# Shaping a minibinder against a bacterial sterol-binding protein

Target, a sterol-binding protein from a Pseudonocardiales bacterium (possibly one domain of it): MADIDGIDPRTVSPEEFARLIKHASPEQLDAVLDDPLRRAAVLDGVFSRMAGQFRPENAPGRDSAIHWRITGSPNGDDVYETWITGARGSSTPPGSTPPGSTPQCSTSKEPSHDPRLTLTMAADQFLALVSGNSAPTMMFITGKVKLDGDIGFAANLTKIFDMPQA

Starting design, a minibinder of 71 residues: GELVYENRYFRIIRLPDGKFAFELLSDVSDETLEEGFLRFYRRFERQGSEEDAEELAIAFLEFREYRRRRQ

Modelled complex:
Amino acid sequence: MADIDGIDPRTVSPEEFARLIKHASPEQLDAVLDDPLRRAAVLDGVFSRMAGQFRPENAPGRDSAIHWRITGSPNGDDVYETWITGARGSSTPPGSTPPGSTPQCSTSKEPSHDPRLTLTMAADQFLALVSGNSAPTMMFITGKVKLDGDIGFAANLTKIFDMPQA
Amino acid sequence: GELVYENRYFRIIRLPDGKFAFELLSDVSDETLEEGFLRFYRRFERQGSEEDAEELAIAFLEFREYRRRRQ
């Protein structure tokens, strides 16, 4: 059995995790994703690391929430939010992200912002996307990832997040 | 704009700013439209720049969403 069955995604590098996903058989992935506890651990681990893959220099021009709706759970979809504060000019209102501050990215399992973009996909498709095993544009065109909201913003995801590439 | 591609179902026009626009020529299912576009897209992606292919994909996705909202 491949090591993916025992790997804690919170402790391996994003590159090693991507390699493990790339080389796992469909049966190995199904075994992990069909177990509710292991599924939750994998998804939580990937999303907890996503903020560290954020490229502030490529941040959008405005505050942007992305909702990642992951299907396939018998208890309903798992929804994660990535919240990105954009760069702002000197005229930024009080209480907003101050001018000149570095854009920030955070993740949450309790979405609290109106999404600029909602991505809906099965868990195995999510893992293929974040591991660099599938091209995002092909996944969008073929319907493996459903897009709702700002479709032009979706094209920027690989620029905003430093994802492993094949 | 310049005509980039046309079949019996749709045409693709390149706009002066480098973006693409779609025009529907006949009333077809989303599946037929996607299949026809994908065949052209794969060829275009291999032969064109990555930037142009990305812009074309965006235009298709926006066109598909526009159709869905009208239904």
């Amino acid at each position: 059995m491949a090591d993916i069955d025992g790997i804690d995604p919170r402790t391996v590098s994003p590159e090693e995790f991507a390699r493990l996903i790339k080389h796992a058989s469909p049966e190995q992935l199904d075994a992990v994703l069909d177990d509710p506890l292991r599924r939750a651990a994998v998804l939580d681990g990937v999303f907890s690391r996503m903020a560290g893959q954020f490229r502030p220099e490529n941040a959008p021009g405005r505050d942007s929430a992305i909702h990642w709706r992951i299907t396939g759970s018998p208890n309903g979809d798992d929804v994660y939010e990535t919240w990105i504060t954009g760069a702002r000019g000197s005229s930024t209102p009080p209480g907003s992200t101050p001018p000149g501050s570095t854009p920030q990215c955070s993740t949450s399992k309790e979405p609290s912002h109106d999404p600029r973009l909602t991505l809906t996909m099965a868990a195995d498709q999510f893992l293929a996307l974040v591991s660099g095993n599938s091209a995002p544009t092909m996944m969008f065109i073929t319907g493996k990832v459903k897009l709702d909201g700002d479709i032009g913003f979706a094209a920027n995801l690989t620029k905003i997040f430093d994802m492993p590439q094949a | 704009g310049e005509l980039v591609y046309e079949n019996r179902y749709f045409r693709i026009i390149r706009l002066p700013d480098g973006k693409f626009a779609f025009e529907l020529l006949s009333d077809v299912s989303d599946e037929t439209l996607e299949e026809g576009f994908l065949r052209f897209y794969r060829r275009f992606e291999r032969q064109g720049s990555e930037e142009d292919a990305e812009e074309l994909a965006i235009a298709f996705l926006e066109f598909r969403e526009y159709r869905r909202r009208r239904q």

The site was a largely hydrophobic patch on the target, running from a helix that carries T137, M138, F140, I141 and T142, through a short strand, to a helix that carries I151, A155 and K159. Every structure and every verdict on binding here came from computation, not from experiment.

The binder met this patch with two helices. From helix 1, F37 lay against target I141, L38 against M138 and T142, and Y41 against M138 and I141. From helix 2, A57 contacted target T137, I58 contacted A155, F60 contacted I141, and L61 lay against F140 and I151. Binder E62 and E65 also rested on I151. Binder R64 hydrogen-bonded to the backbone of target F140 and I141, and binder E54 formed a salt bridge with target K159.

Each variant carried one substitution and was compared with the reference, the best design up to that point. The starting design was the first reference.

## The faces opposite target T142 and I151

L38D, in helix 1 of the binder, greatly reduced predicted binding. The leucine had rested against target M138 and T142, whereas the aspartate variant could not be placed on the target with confidence. A carboxylate pays heavily for losing its surrounding water, and a methionine-lined surface offers little in return, which probably made the charge unwelcome. The starting design remained the reference.

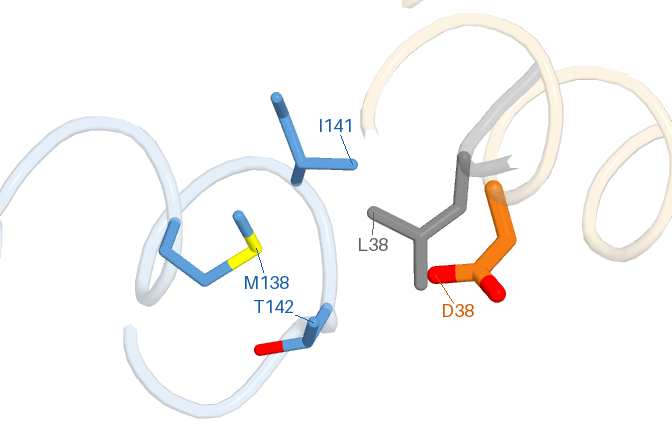
L38D overlaid on the earlier design's pose near target M138, I141 and T142, with the old side chain in gray, the new one in orange and target residues in blue. Throughout, dashed lines are the polar contacts of just the one model drawn; the discussion ignores those that don't recur across predictions.

L38A, at the same position, greatly improved predicted binding. Where leucine had packed against target M138 and T142, alanine only grazed those residues and I141. Contacts shifted elsewhere: binder E34 now reached target T142, Y41 reached T137 and L61 reached L147, while A57 left T137 and E65 left I151.

The likely reading is that leucine had been slightly in the way, and that a small, uncharged side chain let both helices settle differently. A residue can touch the target and still cost more than it contributes. L38A was carried forward in the new reference.

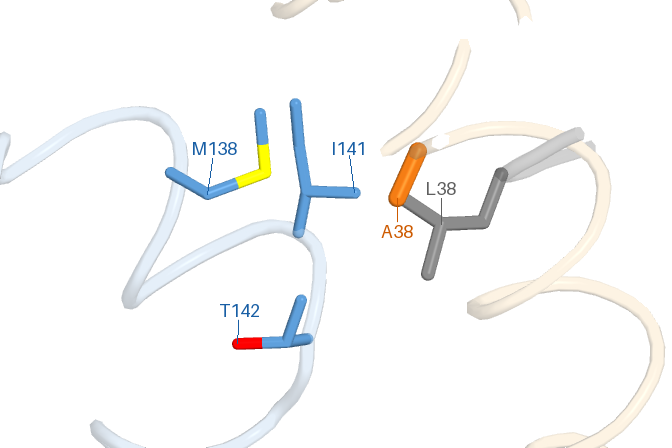
L38A beside target M138, I141 and T142.

With E62T, in helix 2, predicted binding fell sharply. The glutamate had made only glancing contact with target I151, yet the threonine variant had no reliable bound arrangement. So light a contact does not explain so large a loss. Threonine branches at its β-carbon and suits helices less well than glutamate, which may have contributed, but the glutamate itself may also have mattered. E62 was kept.

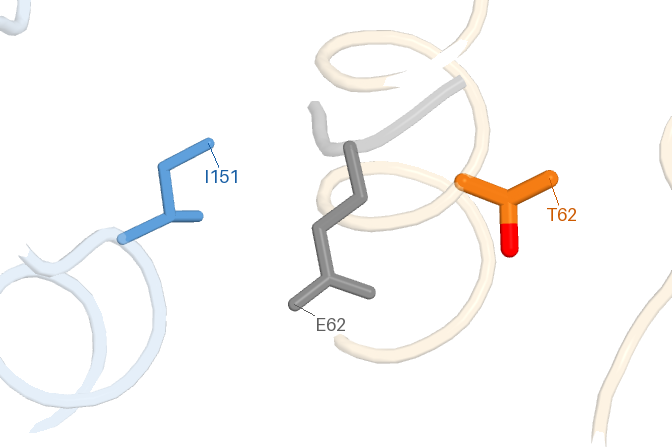
E62T superposed on the earlier design's pose, with target I151.

E34H, in helix 1, also brought a large reduction in predicted binding. Glutamate had lain against target T142, a contact that arrived with L38A, and with histidine the modelled placement became uncertain. A rigid ring may fit this edge less readily than a flexible chain, although the loss of negative charge could equally be responsible. The reference did not change.

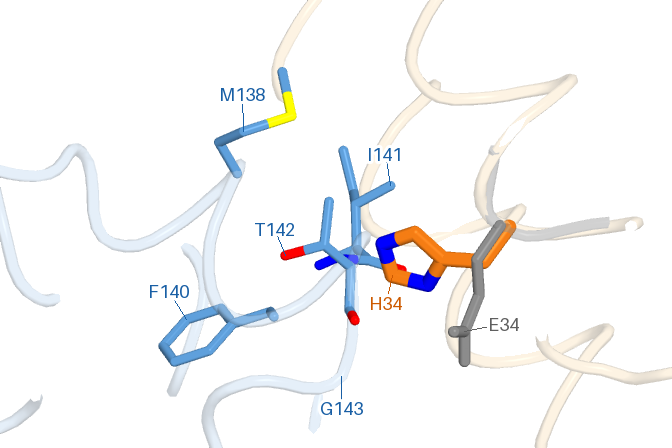
E34H mapped onto the earlier design's pose, near target M138, F140, I141, T142 and G143.

## Along binder helix 2

E65I reduced predicted binding. In the reference, E65 had no lasting contact with the target. Isoleucine packed against target I151, and binder I58 joined it there, but binder L61 lost its contact with target L147. The added hydrophobic contact evidently did not pay for itself, perhaps because a branched side chain close to the helix backbone disturbed the seating of L61 one turn away. The substitution was dropped.

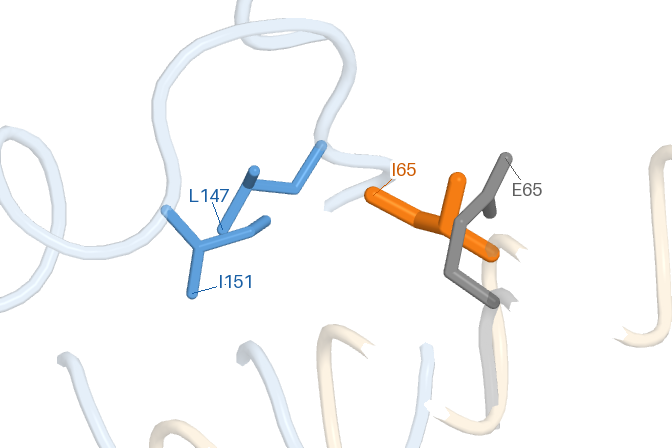
E65I with target L147 and I151.

E65Q, by contrast, improved predicted binding. Unlike the glutamate it replaced, glutamine both lay against target I151 and hydrogen-bonded to the backbone of target G149. Binder R69 also gained a salt bridge with target D148, while binder E54 lost its packing against A155.

Glutamine has much the same shape as glutamate, but its amide can donate a hydrogen bond to a backbone carbonyl, which neither a carboxylate nor isoleucine can do. Removing a negative charge near target D148 may have helped as well. The reference now carried both L38A and E65Q.

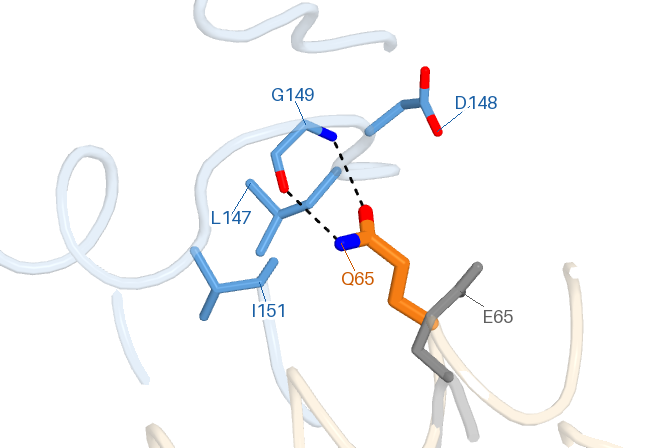
E65Q among target L147, D148, G149 and I151.

E54Q, near the start of helix 2, left predicted binding essentially unchanged. Although E54 had paired with target K159 in the starting design, by this stage it only brushed A155 and K159. Glutamine brushed the same residues and N156. The charge at this rim position appeared to contribute little, and the reference kept its glutamate.

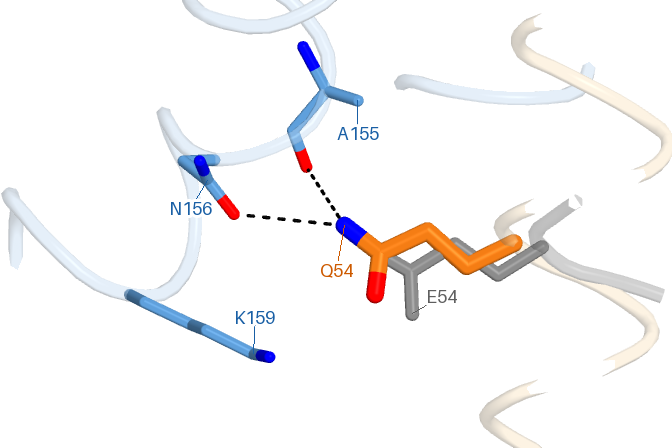
E54Q near target A155, N156 and K159.

## The binder's loop and strands

D27E, in a binder loop, made no appreciable difference to predicted binding. Neither aspartate nor glutamate made sustained contact with the target. The substitution preserved the charge and added only a methylene group, so there was little for the interface to respond to. It was not carried forward.

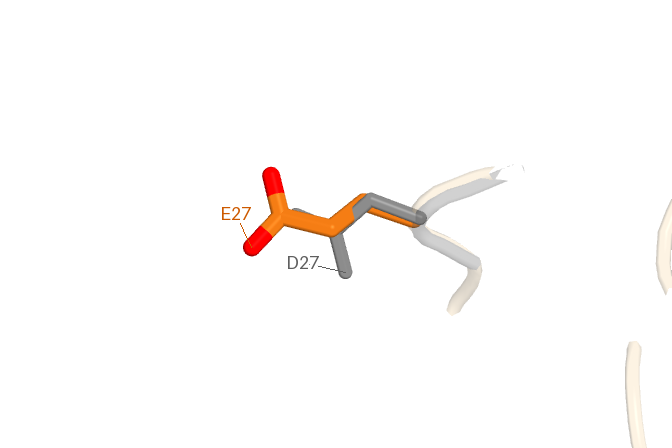
D27E, with no target residue close enough to be drawn.

Predicted binding was likewise unchanged by E6R, in the binder's first strand. This substitution reversed a charge, but neither side chain engaged the target. Any longer-range electrostatic effect was apparently too small to register, and E6 stayed.

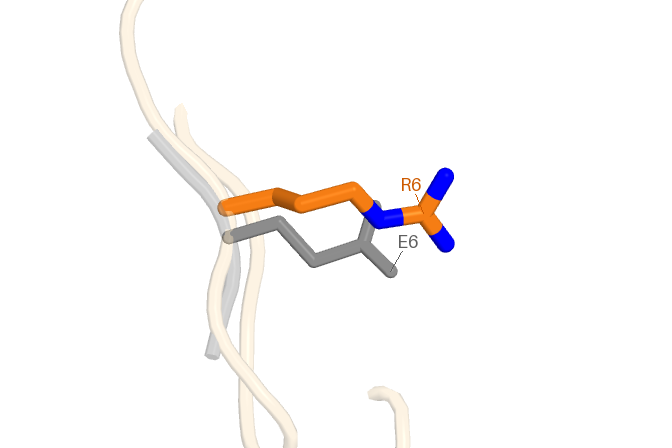
E6R, shown without target residues because none lies nearby.

L24Q, in the third strand, left predicted binding about where it had been. Leucine and glutamine both stayed clear of the target, so exchanging a hydrophobic side chain for a polar one altered no contact with it. That outcome says little about the stability of the binder's own fold, which is a separate question. The reference retained L24.

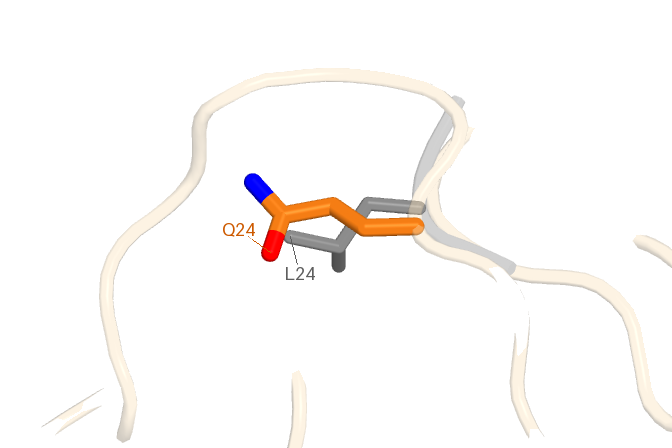
L24Q, with no target residue within drawing distance.

## The end of helix 2 and the target's short strand

R68Q, late in helix 2, had no clear effect on predicted binding. The arginine had only skimmed target K146 and L147, and the shorter glutamine made no persistent contact at all. That marginal touch seemed dispensable, but giving it up brought no gain, so R68 remained.

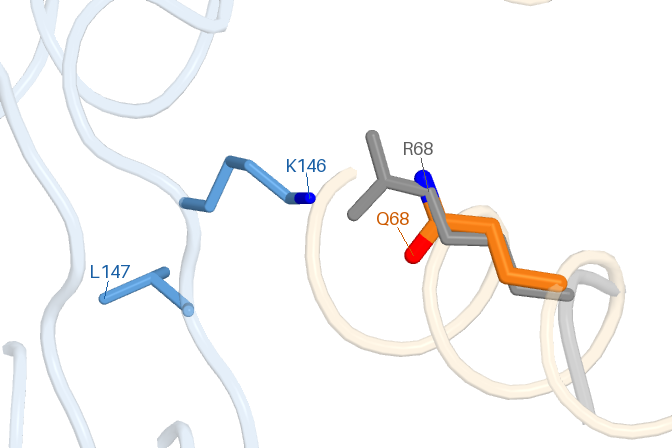
R68Q beside target K146 and L147.

Under Q65R, predicted binding held level. Arginine did what glutamine had done, hydrogen-bonding to the backbone of target G149 and resting on I151. The salt bridge between binder R69 and target D148 disappeared with no evident net cost.

Taken together, the variants at position 65 suggest that it needed a long, flexible side chain ending in a hydrogen-bond donor. Glutamine and arginine meet that description, whereas glutamate and isoleucine do not. The R69 salt bridge looked less important, unless the new arginine made up for it in some other way. Q65 stayed in the reference.

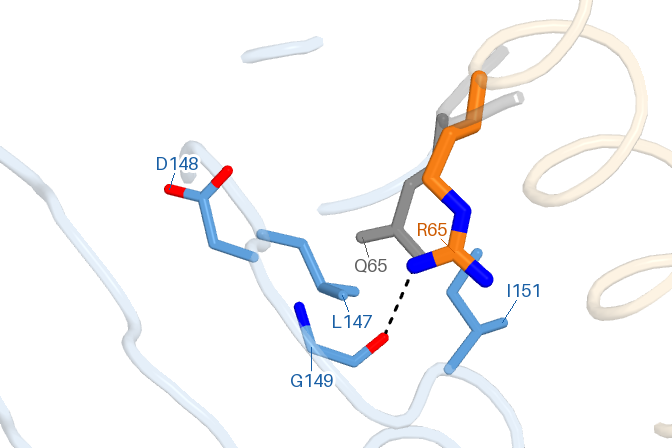
Q65R with target L147, D148, G149 and I151.

## Around target M138, I141 and I151

Y41L, in helix 1, reduced predicted binding by a wide margin. The tyrosine had spread across target T137, M138 and I141, and the leucine variant gave no trustworthy model of the complex. Leucine is hydrophobic too, but it lacks the reach and broad, flat face of an aromatic ring, and probably could not cover the same surface. Y41 was retained.

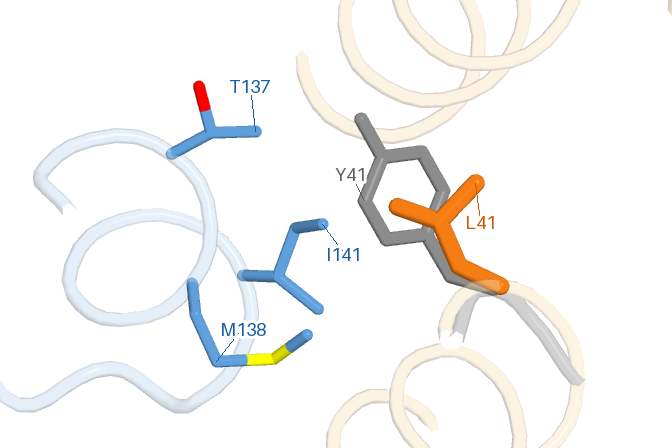
Y41L placed on the earlier design's pose, with target T137, M138 and I141.

A large reduction in predicted binding followed L61I, in the middle of helix 2. Leucine had contacted target F140, I141, L147 and I151. Isoleucine kept F140, L147 and I151 but no longer reached I141. Further along the helix, binder E62 lost its packing on I151, Q65 lost its hydrogen bond to G149, and R69 lost its salt bridge with D148.

These two side chains are isomers, so the difference lay in shape. Moving the branch closer to the backbone probably changed how the helix sat on the target, and its neighbors' contacts went with it. The reference kept L61.

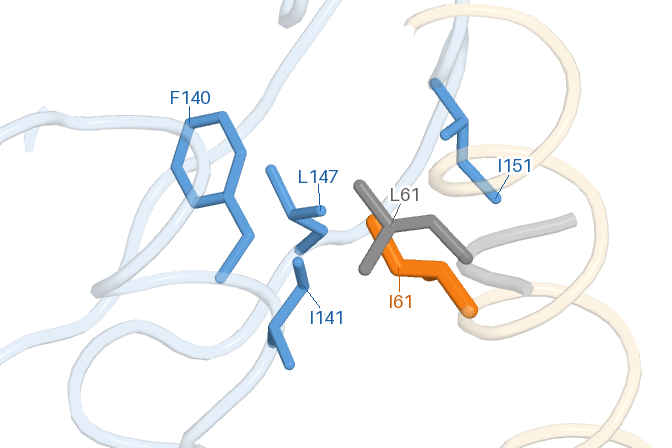
L61I among target F140, I141, L147 and I151.

A38Y, back in helix 1, reduced predicted binding. In place of alanine's light touch on target M138, I141 and T142, tyrosine packed against M138 and T142, as the original leucine had. Once again, fuller contact at this position went with a poorer prediction than alanine gave. This supported the inference that bulk here hinders the fit of the rest of the interface, and A38 stayed.

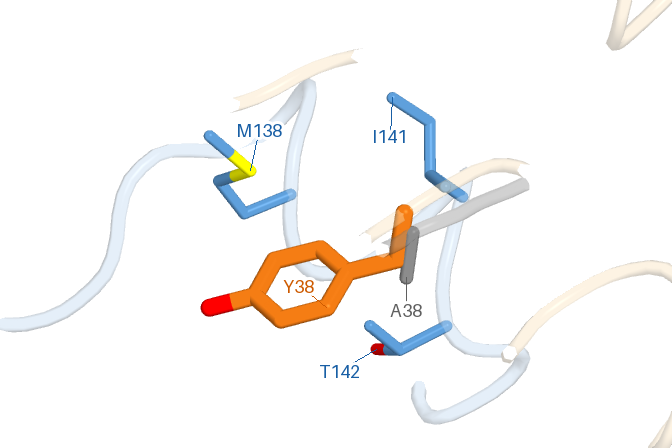
A38Y next to target M138, I141 and T142.

E62M, in helix 2, strongly reduced predicted binding. In this reference the glutamate lay against target I151, and with methionine no dependable bound pose emerged. Methionine is unbranched, favors helices and might have seemed a natural partner for isoleucine, so branching alone could not account for both losses at position 62. Threonine and methionine both remove the carboxylate, which suggests that the charge mattered, though the contacts did not reveal why. E62 was kept.

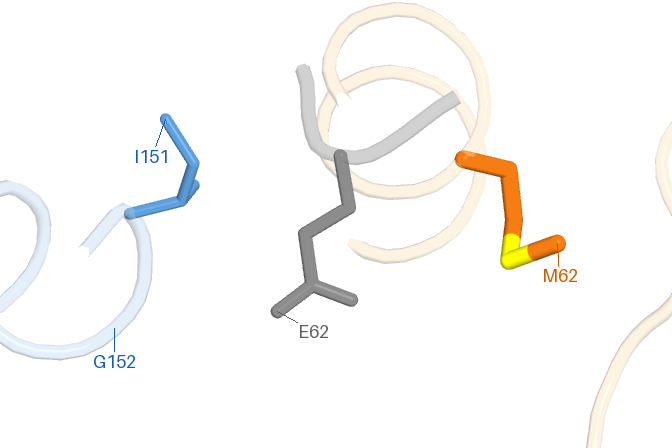
E62M overlaid on the earlier design's pose, near target I151 and G152.

## The whole interface

The best design overall carried L38A and E65Q: GELVYENRYFRIIRLPDGKFAFELLSDVSDETLEEGFARFYRRFERQGSEEDAEELAIAFLEFRQYRRRRQ

Its predicted binding was greatly improved over that of the starting design, and its interface was modelled with confidence. Target I141 was surrounded by binder E34, F37, Y41, F60 and L61, while binder R42 lay against M138 and I58 against A155. Binder L61, E62 and Q65 gathered on target I151. R64 and Q65 hydrogen-bonded to the target's backbone, and R69 paired with D148.

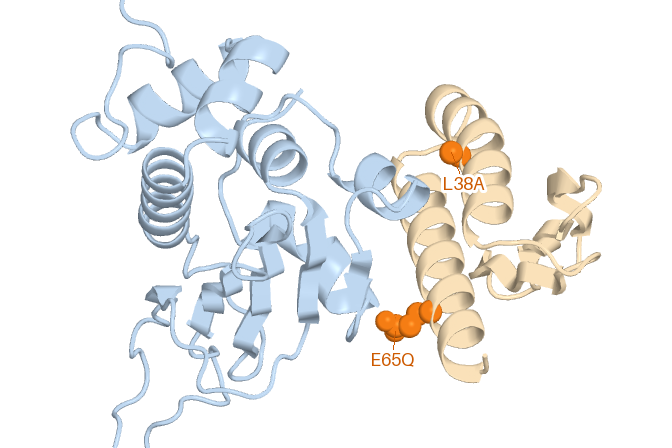
The final complex, with the target in pale blue, the binder in pale orange and the side chains that differ from the start as orange spheres.

For this target, the predictions favor a closely fitted hydrophobic center on I141 and I151. On the binder, that means a broad side chain such as tyrosine at position 41, covering target T137, M138 and I141, and leucine at position 61, reaching from F140 and I141 to L147 and I151. Binder F37, F60 and R64 contacted this center in both the starting and final designs, but were never varied.

Around the center, the predictions favor a small, uncharged residue at binder position 38, a long hydrogen-bond donor such as glutamine or arginine at 65 to meet the backbone of target G149, and the glutamates at 34 and 62. Positions 6, 24, 27, 54 and 68 tolerated the substitutions tried. The predictions argue against bulk or negative charge at 38, a smaller aliphatic residue at 41, β-branching at 61, and hydrophobic replacements at 62 or 65 made simply because target I151 is near.